Antibody side chains at the surface of a thioredoxin-related protein

The target is a thioredoxin-related protein from Rhodobacterales, possibly a single domain of it. The site spans helices, a short strand and adjoining loops, mixing acidic side chains with aromatic ones.

Target sequence: MLFTRRFLLTALGAATVASGLSVGPAKAQASATQVPKGLVLVMFEQQGCPYCAAWNRDVGPTYSKTKEGQAAPLYRRDIHDPIPSGMKLTSPPQFTPTFVLLEDGTEVGRIQGYPGADFFWALLDGLLKKTKAAPPKA

Starting antibody Fv: VH: QVQLVQSGAEVKKPGASVKVSCKASGYNFTKHSIHWVRQAPGQGLEWMGRIFPLPAIIKYAPRLQDRVTMTRDTSTSTVYMELSSLRSEDTAVYYCARRNKDGVDYWGQGTTVTVSS VL: DVVMTQSPLSLPVTLGQPASISCKSSQSLLFPDGINFLNWFQQRPGQSPRRLIYWASNRDSGVPDRFSGSGSGTDFTLKISRVEAEDVGVYYCMQELFEPVTFGQGTRLEIK

Here is the predicted structure of the unmutated complex.
Amino acid sequence: MLFTRRFLLTALGAATVASGLSVGPAKAQASATQVPKGLVLVMFEQQGCPYCAAWNRDVGPTYSKTKEGQAAPLYRRDIHDPIPSGMKLTSPPQFTPTFVLLEDGTEVGRIQGYPGADFFWALLDGLLKKTKAAPPKA
Amino acid sequence: QVQLVQSGAEVKKPGASVKVSCKASGYNFTKHSIHWVRQAPGQGLEWMGRIFPLPAIIKYAPRLQDRVTMTRDTSTSTVYMELSSLRSEDTAVYYCARRNKDGVDYWGQGTTVTVSS
Amino acid sequence: DVVMTQSPLSLPVTLGQPASISCKSSQSLLFPDGINFLNWFQQRPGQSPRRLIYWASNRDSGVPDRFSGSGSGTDFTLKISRVEAEDVGVYYCMQELFEPVTFGQGTRLEIK
């Protein structure tokens, strides 16, 4: 009395085992959706941007020490990151660097590009004059 | 009104140095660069460099970088350009000029420097 | 260095006639925000340069409307619609996007 069992060859689909919880995006997305109250300057930047590097060299080291920088603290964002819902922009930034002056999350205006420090400061002074926290005149 | 007032004419011998001053008024001195441009007799304009006053950010024309020094005094709203090891070809009118967001907009009256033996 | 080439270098003009000056840049002066960093200056005999046009096409304060600027990228033009005797002098284009800052050779405008 011999019982032989034959198995048909079946292609087994790879079962993917979900292993381990790793760093989730929830913490980063919560930070990305928060926009500080008051007056802030948002610098949209990216890796390998020569004009971003120029601003970081010329202005970045001293910005926070100036009256303008104390009135409008700098916040940095990668241009490829999603725009937080609390950040009401006139249009998405199209190139780097783009500096957007926000008042309570709403765009007052922007500085597109960085060809030099006097360009940056003159335009920022003009934007700050549109706000209730205008810096002292020259 | 923006004004840039430069120091008076200078006559120098070859090998000497000259220091030209440029006193600014009518705007925020610390937020605008001052450029130096020279013009030899009957010639065009040559950029020598610029200084952004605070913090001091200085760029020299590569052709002159070994002989030119730019400084400023923020308490008097004054910039200085010093050119050393003078040669006859340094005979020129030396201008200071302010840069704004739309570029250089105001020029000093010019300082004639004559280098002769 | 960015080379700025003006033509003509000498421009004799009859009073009341138009004048046109070309300025060409060896590199584009158009910045991503749409600004061309090209300015035009007039130097009257014995005087400092005076700005006429900024950002290629904007007339500076106090400049007569017979002066106009046009162009983008590498090719720019200054026009005077009707030349007056006071327009005698040398005209320079200047690029301010790249350092070293560079000028055209100058165009000498004279009344013939």

Every structure here is a computed model, and every binding outcome is predicted rather than measured. Numbering runs sequentially along each chain. Binder residues are marked heavy or light, and unmarked residues belong to the target. Each mutant is built on and compared with the reference, the best design so far.

1. After heavy N28H + F52I, is the antibody predicted to bind more or less avidly? Less avidly, so the start remains the reference. Heavy Asn28 has no stable partner, whereas heavy Phe52 in CDR-H2 rests against Ala117, Asp118 and Trp121. Isoleucine may cover that patch less well than a flat ring, but the mutant cannot be placed reliably and neither swap is tested alone.

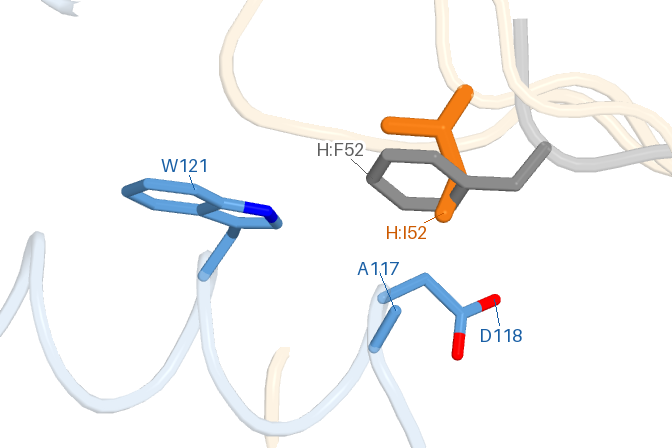
Heavy F52I beside target Ala117, Asp118 and Trp121, with the old side chain gray, the new one orange and target residues blue. Only one of the repeated predictions is pictured each time, with dashes for its possible hydrogen bonds; the text goes by what most predictions agree on, which may be fewer bonds.

2. Does heavy K31R + P55S tighten or loosen the modelled complex? It tightens it greatly, and both swaps enter the reference. Heavy Arg31 in CDR-H1 keeps lysine's salt bridge to Glu68 and its contact with Trp121. Heavy Ser55 trades proline's contact with Thr62 for a brush with Asp58, while heavy Leu54 now reaches Trp121. Removing proline may let the loop settle, or arginine's broader tip may fit better.

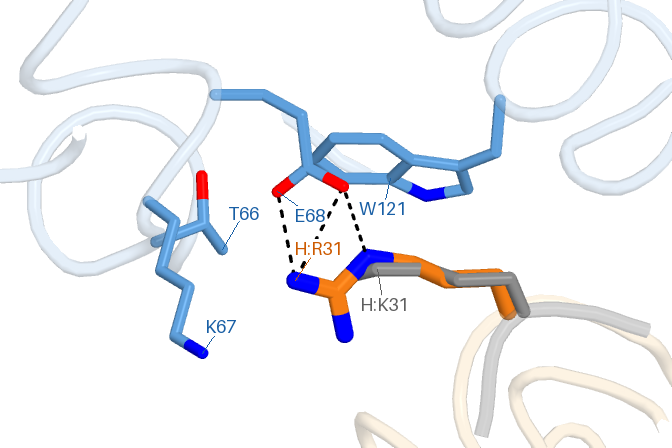
Heavy K31R with target Glu68 and Trp121.

3. Is heavy R31K + K101F expected to raise, lower or preserve binding? To lower it. Heavy Lys31 keeps arginine's partners. In CDR-H3, heavy Lys101 lies against Ala122 and Leu123, but phenylalanine meets only Ala122. Heavy Arg99 gains a salt bridge to Asp118, which apparently does not compensate.

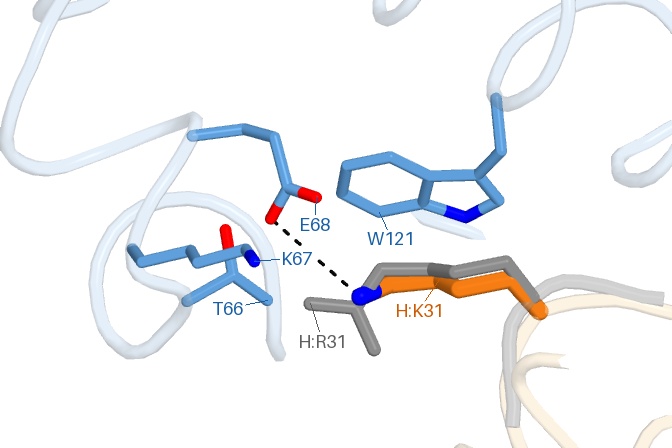
Heavy R31K with target Glu68 and Trp121.

4. Is it true that light F37D boosts predicted affinity? No, it falls sharply. Light Phe37 in CDR-L1 sits against Pro115 and Phe119, and the mutant yields no dependable arrangement. A short, charged aspartate is probably costly to bury against these nonpolar rings.

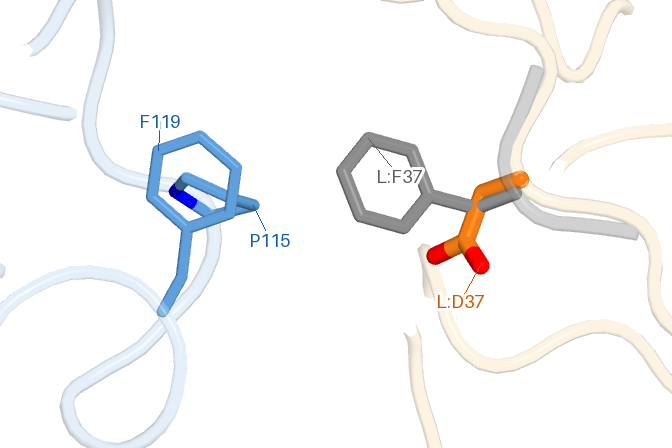
Light F37D laid onto the reference pose, with target Pro115 and Phe119.

5. Is heavy S55E + R99L a gain, a loss or neutral for computed binding? A large loss. Heavy Ser55 grazes Asp58, and heavy Arg99 lies against Asp118. The mutant's placement is uncertain, but adding a negative charge near one aspartate and removing a positive charge near another plausibly makes a poor match.

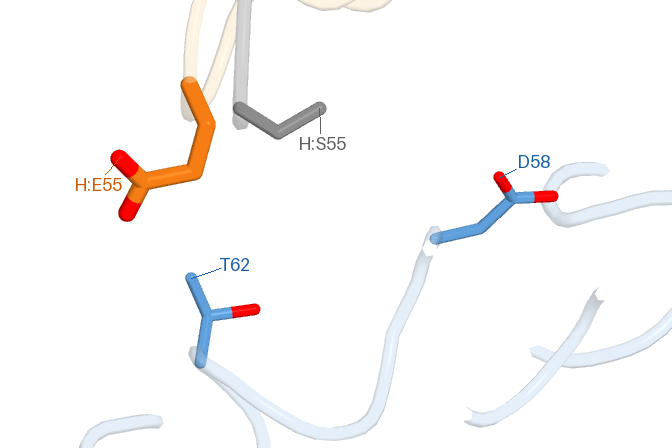
Heavy S55E laid onto the reference pose, with target Asp58 and Thr62.

6. Does heavy R31K + K101Y hurt predicted binding? Yes, it does. Heavy Lys31 again holds Glu68 and Trp121, and heavy Arg99 again bridges to Asp118. Like phenylalanine, heavy Tyr101 keeps Ala122 but loses Leu123. Both aromatic mutants also carry heavy R31K, so the rings alone cannot be blamed.

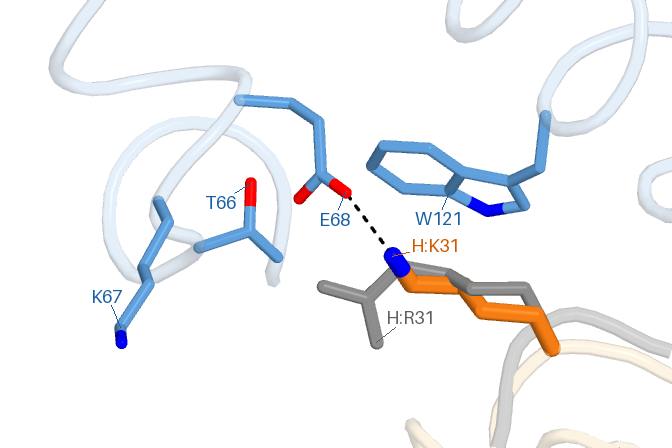
Heavy R31K beside target Thr66, Lys67, Glu68 and Trp121.

7. After heavy F52L + light L97M, does the modelled antibody bind more or less avidly? Far less avidly. Heavy Leu52 retains Ala117 but gives up phenylalanine's contacts with Asp118 and Trp121. In CDR-L3, light Leu97 skims Pro115, while methionine skims Tyr51 instead. Light Ile35 also loses Phe119. The missing ring is a likely contributor, as in the first mutant.

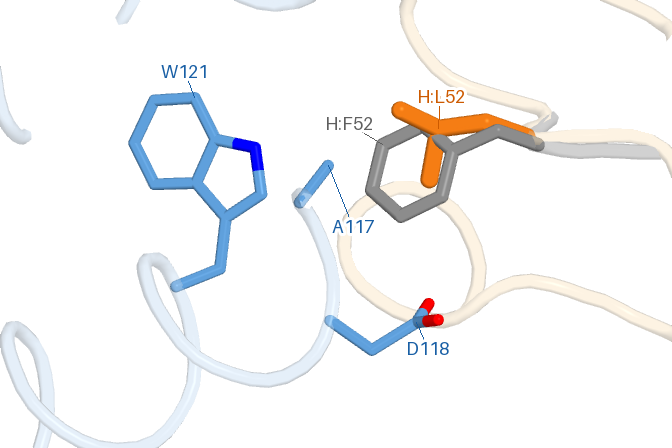
Heavy F52L with target Ala117, Asp118 and Trp121.

8. In the model, does heavy L54Y + K101M tighten or loosen the complex? It loosens it greatly. Heavy Leu54 normally leans on Trp121, and heavy Lys101 on Ala122 and Leu123. The new contacts are unresolved, so crowding by tyrosine and the loss of lysine's charge are only possible explanations.

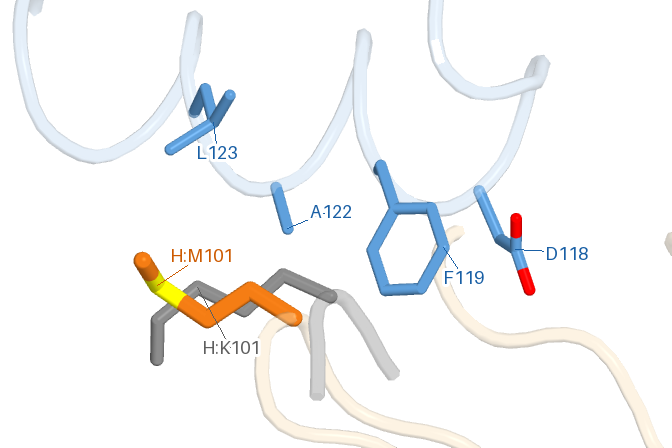
Heavy K101M with target Asp118, Phe119, Ala122 and Leu123.

9. Does heavy R31L + light L97V raise, lower or preserve predicted binding? It lowers it steeply, leaving no trustworthy pose. Leucine cannot reproduce the salt bridge from heavy Arg31 to Glu68. That seems the likelier cause, since light Leu97 has only a glancing contact with Pro115, though its other replacement also appears in a poor mutant.

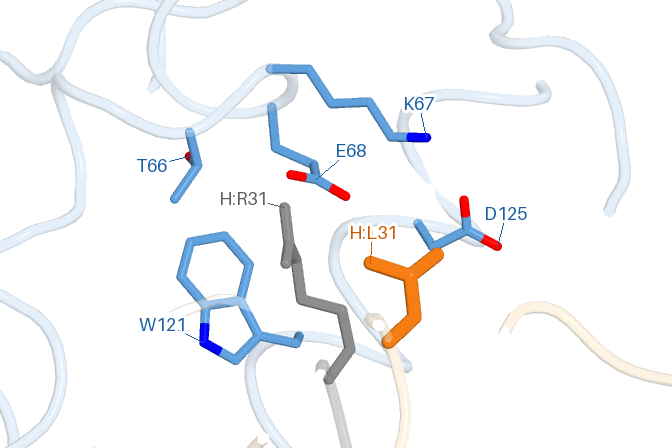
Heavy R31L with target Glu68, Trp121 and Asp125.

10. Would light F31L + I35L boost computed affinity? No, it stays about level, and the reference stands. Light Phe31 touches Tyr51, Gly113, Tyr114 and Pro115, whereas leucine keeps only Pro115. Light Leu35 lacks isoleucine's contact with Phe119, which light Phe37 also loses. New contacts may offset this: light Pro32 meets Gly113, light Leu97 settles on Pro115, and heavy Arg99 bridges to Asp118.

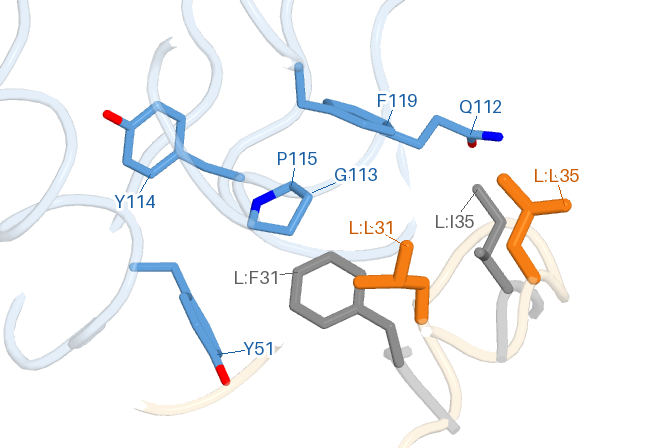
Light F31L + I35L with target Tyr51, Gly113, Tyr114, Pro115 and Phe119.

11. Does heavy I57S count as a predicted gain, a loss or neutral? A large gain, and it joins the reference. Heavy Ile57 presses a nonpolar side chain against Asp58; serine keeps the contact and adds a hydrogen bond. The pose shifts, giving heavy Arg50 a salt bridge to Asp58, while heavy Ser55 and heavy Arg99 hydrogen-bond to the backbones of Asp58 and Pro115, respectively. Light Phe31 loses Tyr51. A small hydroxyl side chain seems to let a polar network close around the aspartate.

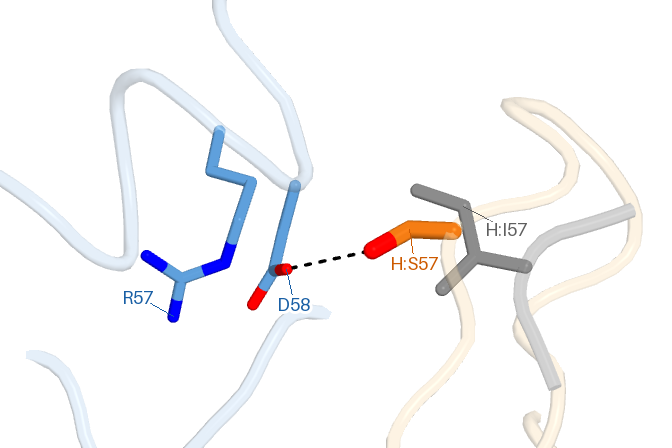
Heavy I57S with target Arg57 and Asp58.

12. Is heavy R99W expected to hurt binding? Yes, badly. Heavy Arg99 lies against Asp118, forms a salt bridge with it and hydrogen-bonds to the Pro115 backbone. The mutant has no reliable pose, but a bulky, uncharged tryptophan is unlikely to fill all those roles.

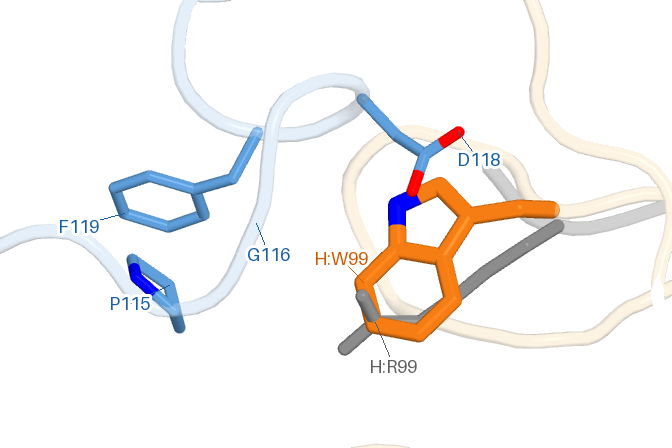
Heavy R99W laid onto the reference pose, with target Pro115 and Asp118.

13. After heavy K101I, is modelled binding more or less avid? Less avid. Heavy Lys101 now rests on Phe119 and Ala122; isoleucine keeps both and adds Leu123. Yet light Phe31 loses Phe119, and light Asp33 loses its hydrogen bond to Gln112. Lysine's flexibility, or its charge near an acidic helix, may matter more than extra packing.

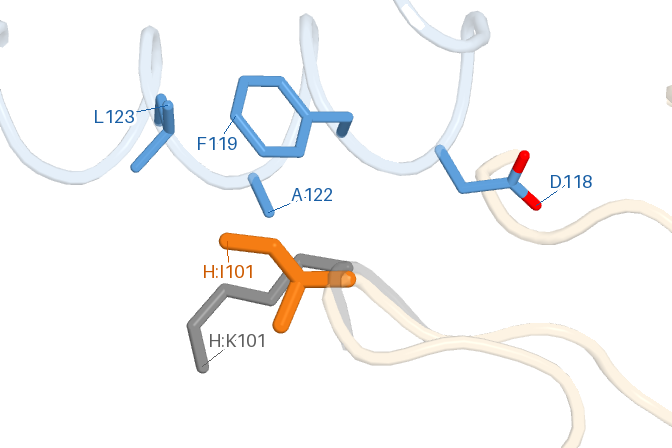
Heavy K101I with target Phe119, Ala122 and Leu123.

14. Does light D33K + E96M tighten or loosen the computed complex? Neither appreciably, so the reference stays. Light Asp33 hydrogen-bonds to Gln112, whereas lysine merely brushes Arg110 and Gln112. Light Met96 grazes Pro115 just as glutamate does. Neither acidic side chain appears essential.

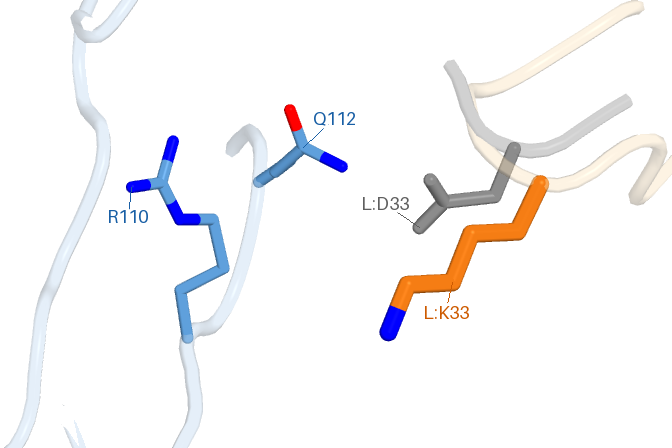
Light D33K with target Arg110 and Gln112.

15. Is heavy R50Y + light F37H predicted to raise, lower or preserve binding? To preserve it, roughly, and neither swap is kept. Heavy Tyr50 replaces the salt bridge to Asp58 with hydrogen bonds to Arg57 and Asp58. Light His37 keeps Pro115 but loses Phe119. Light Phe31 trades Phe119 for Tyr51, light Asp33 trades Gln112 for Phe119, and the light Leu97 backbone hydrogen-bonds to Tyr51. These exchanges seem to balance.

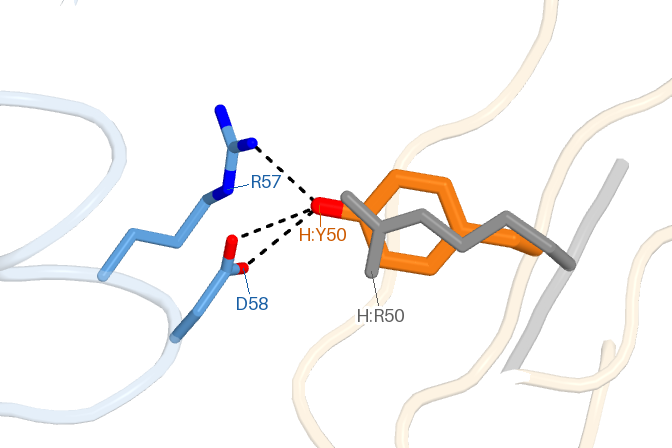
Heavy R50Y with target Arg57 and Asp58.

16. Is it true that light D33H + F98R boosts predicted affinity? Yes, it rises, and both swaps enter the reference. Where aspartate offers a hydrogen bond to Gln112, light His33 lies against Ile111 and Gln112 and bonds to the latter's backbone. Light Arg98 turns a faint contact with Tyr51 into a hydrogen bond. Either swap could explain the gain, which comes despite light Phe37 losing Phe119.

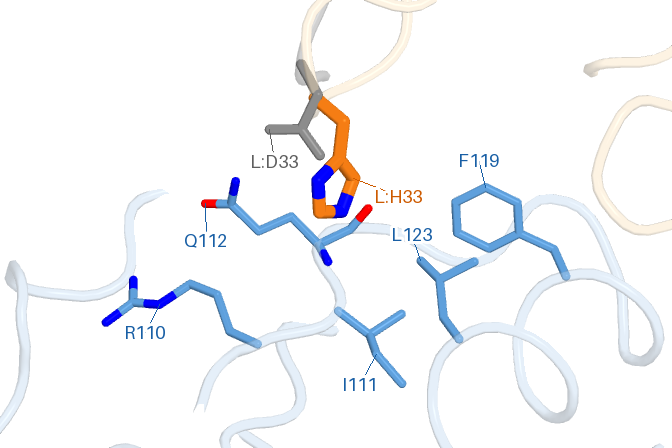
Light D33H with target Arg110, Ile111 and Gln112.

17. Does heavy S57Y + light F37W hurt binding in the model? Yes, and both swaps are dropped. Heavy Tyr57 contacts Arg57 and Asp58, but hydrogen-bonds to the arginine instead of the aspartate. Light Trp37 keeps Pro115 and adds Phe119, and light Phe31 reaches Tyr114. The added packing may not repay the lost bond to Asp58, though either larger ring could be responsible.

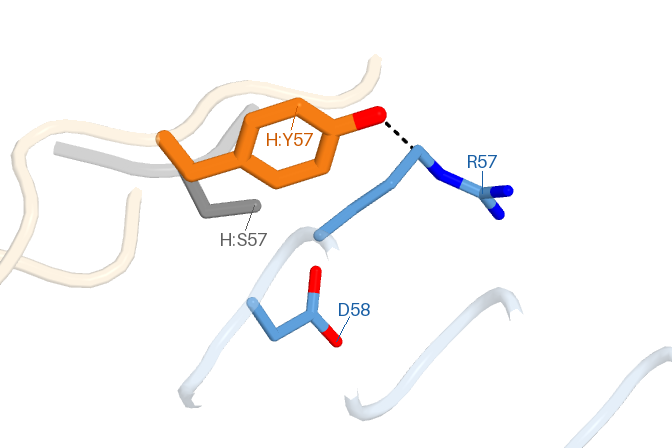
Heavy S57Y with target Arg57 and Asp58.

The best design overall is mutant 16, predicted to bind far better than the start. It carries heavy K31R + P55S + I57S and light D33H + F98R, and its interface is modelled with confidence.

Final sequence: VH: QVQLVQSGAEVKKPGASVKVSCKASGYNFTRHSIHWVRQAPGQGLEWMGRIFPLSASIKYAPRLQDRVTMTRDTSTSTVYMELSSLRSEDTAVYYCARRNKDGVDYWGQGTTVTVSS VL: DVVMTQSPLSLPVTLGQPASISCKSSQSLLFPHGINFLNWFQQRPGQSPRRLIYWASNRDSGVPDRFSGSGSGTDFTLKISRVEAEDVGVYYCMQELREPVTFGQGTRLEIK

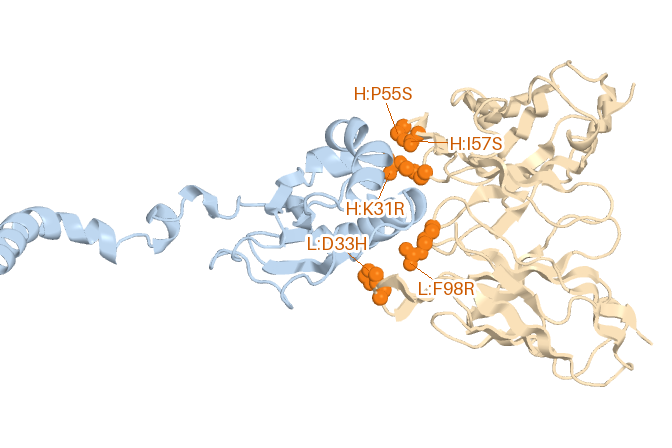
The whole final complex, with the target pale blue, the binder pale orange and side chains that differ from the start as orange spheres.

What does this target want from a binder? The predictions favor polar and positive partners for its acids: small heavy Ser57 at Asp58, supported by heavy Ser55 and heavy Arg50; heavy Arg99 and heavy Ser33 at Asp118; and heavy Arg31 at Glu68. Single swaps give the clearest support to heavy Ser57, heavy Arg99 and flexible heavy Lys101.

On the nonpolar surface, they favor heavy Phe52 and heavy Leu54 against Trp121, and an uncharged ring such as light Phe37 against Pro115. Light Phe31, light Ile35 and light Trp55 cover Phe119, with some room for variation at the first two. Light His33 and light Arg98 are favored as a pair, hydrogen-bonding to Gln112 and Tyr51.

The predictions argue against aspartate at light 37, hydrophobic replacements at heavy 99 or 101 and, less certainly, losing the ring at heavy 52 or adding bulk at heavy 57.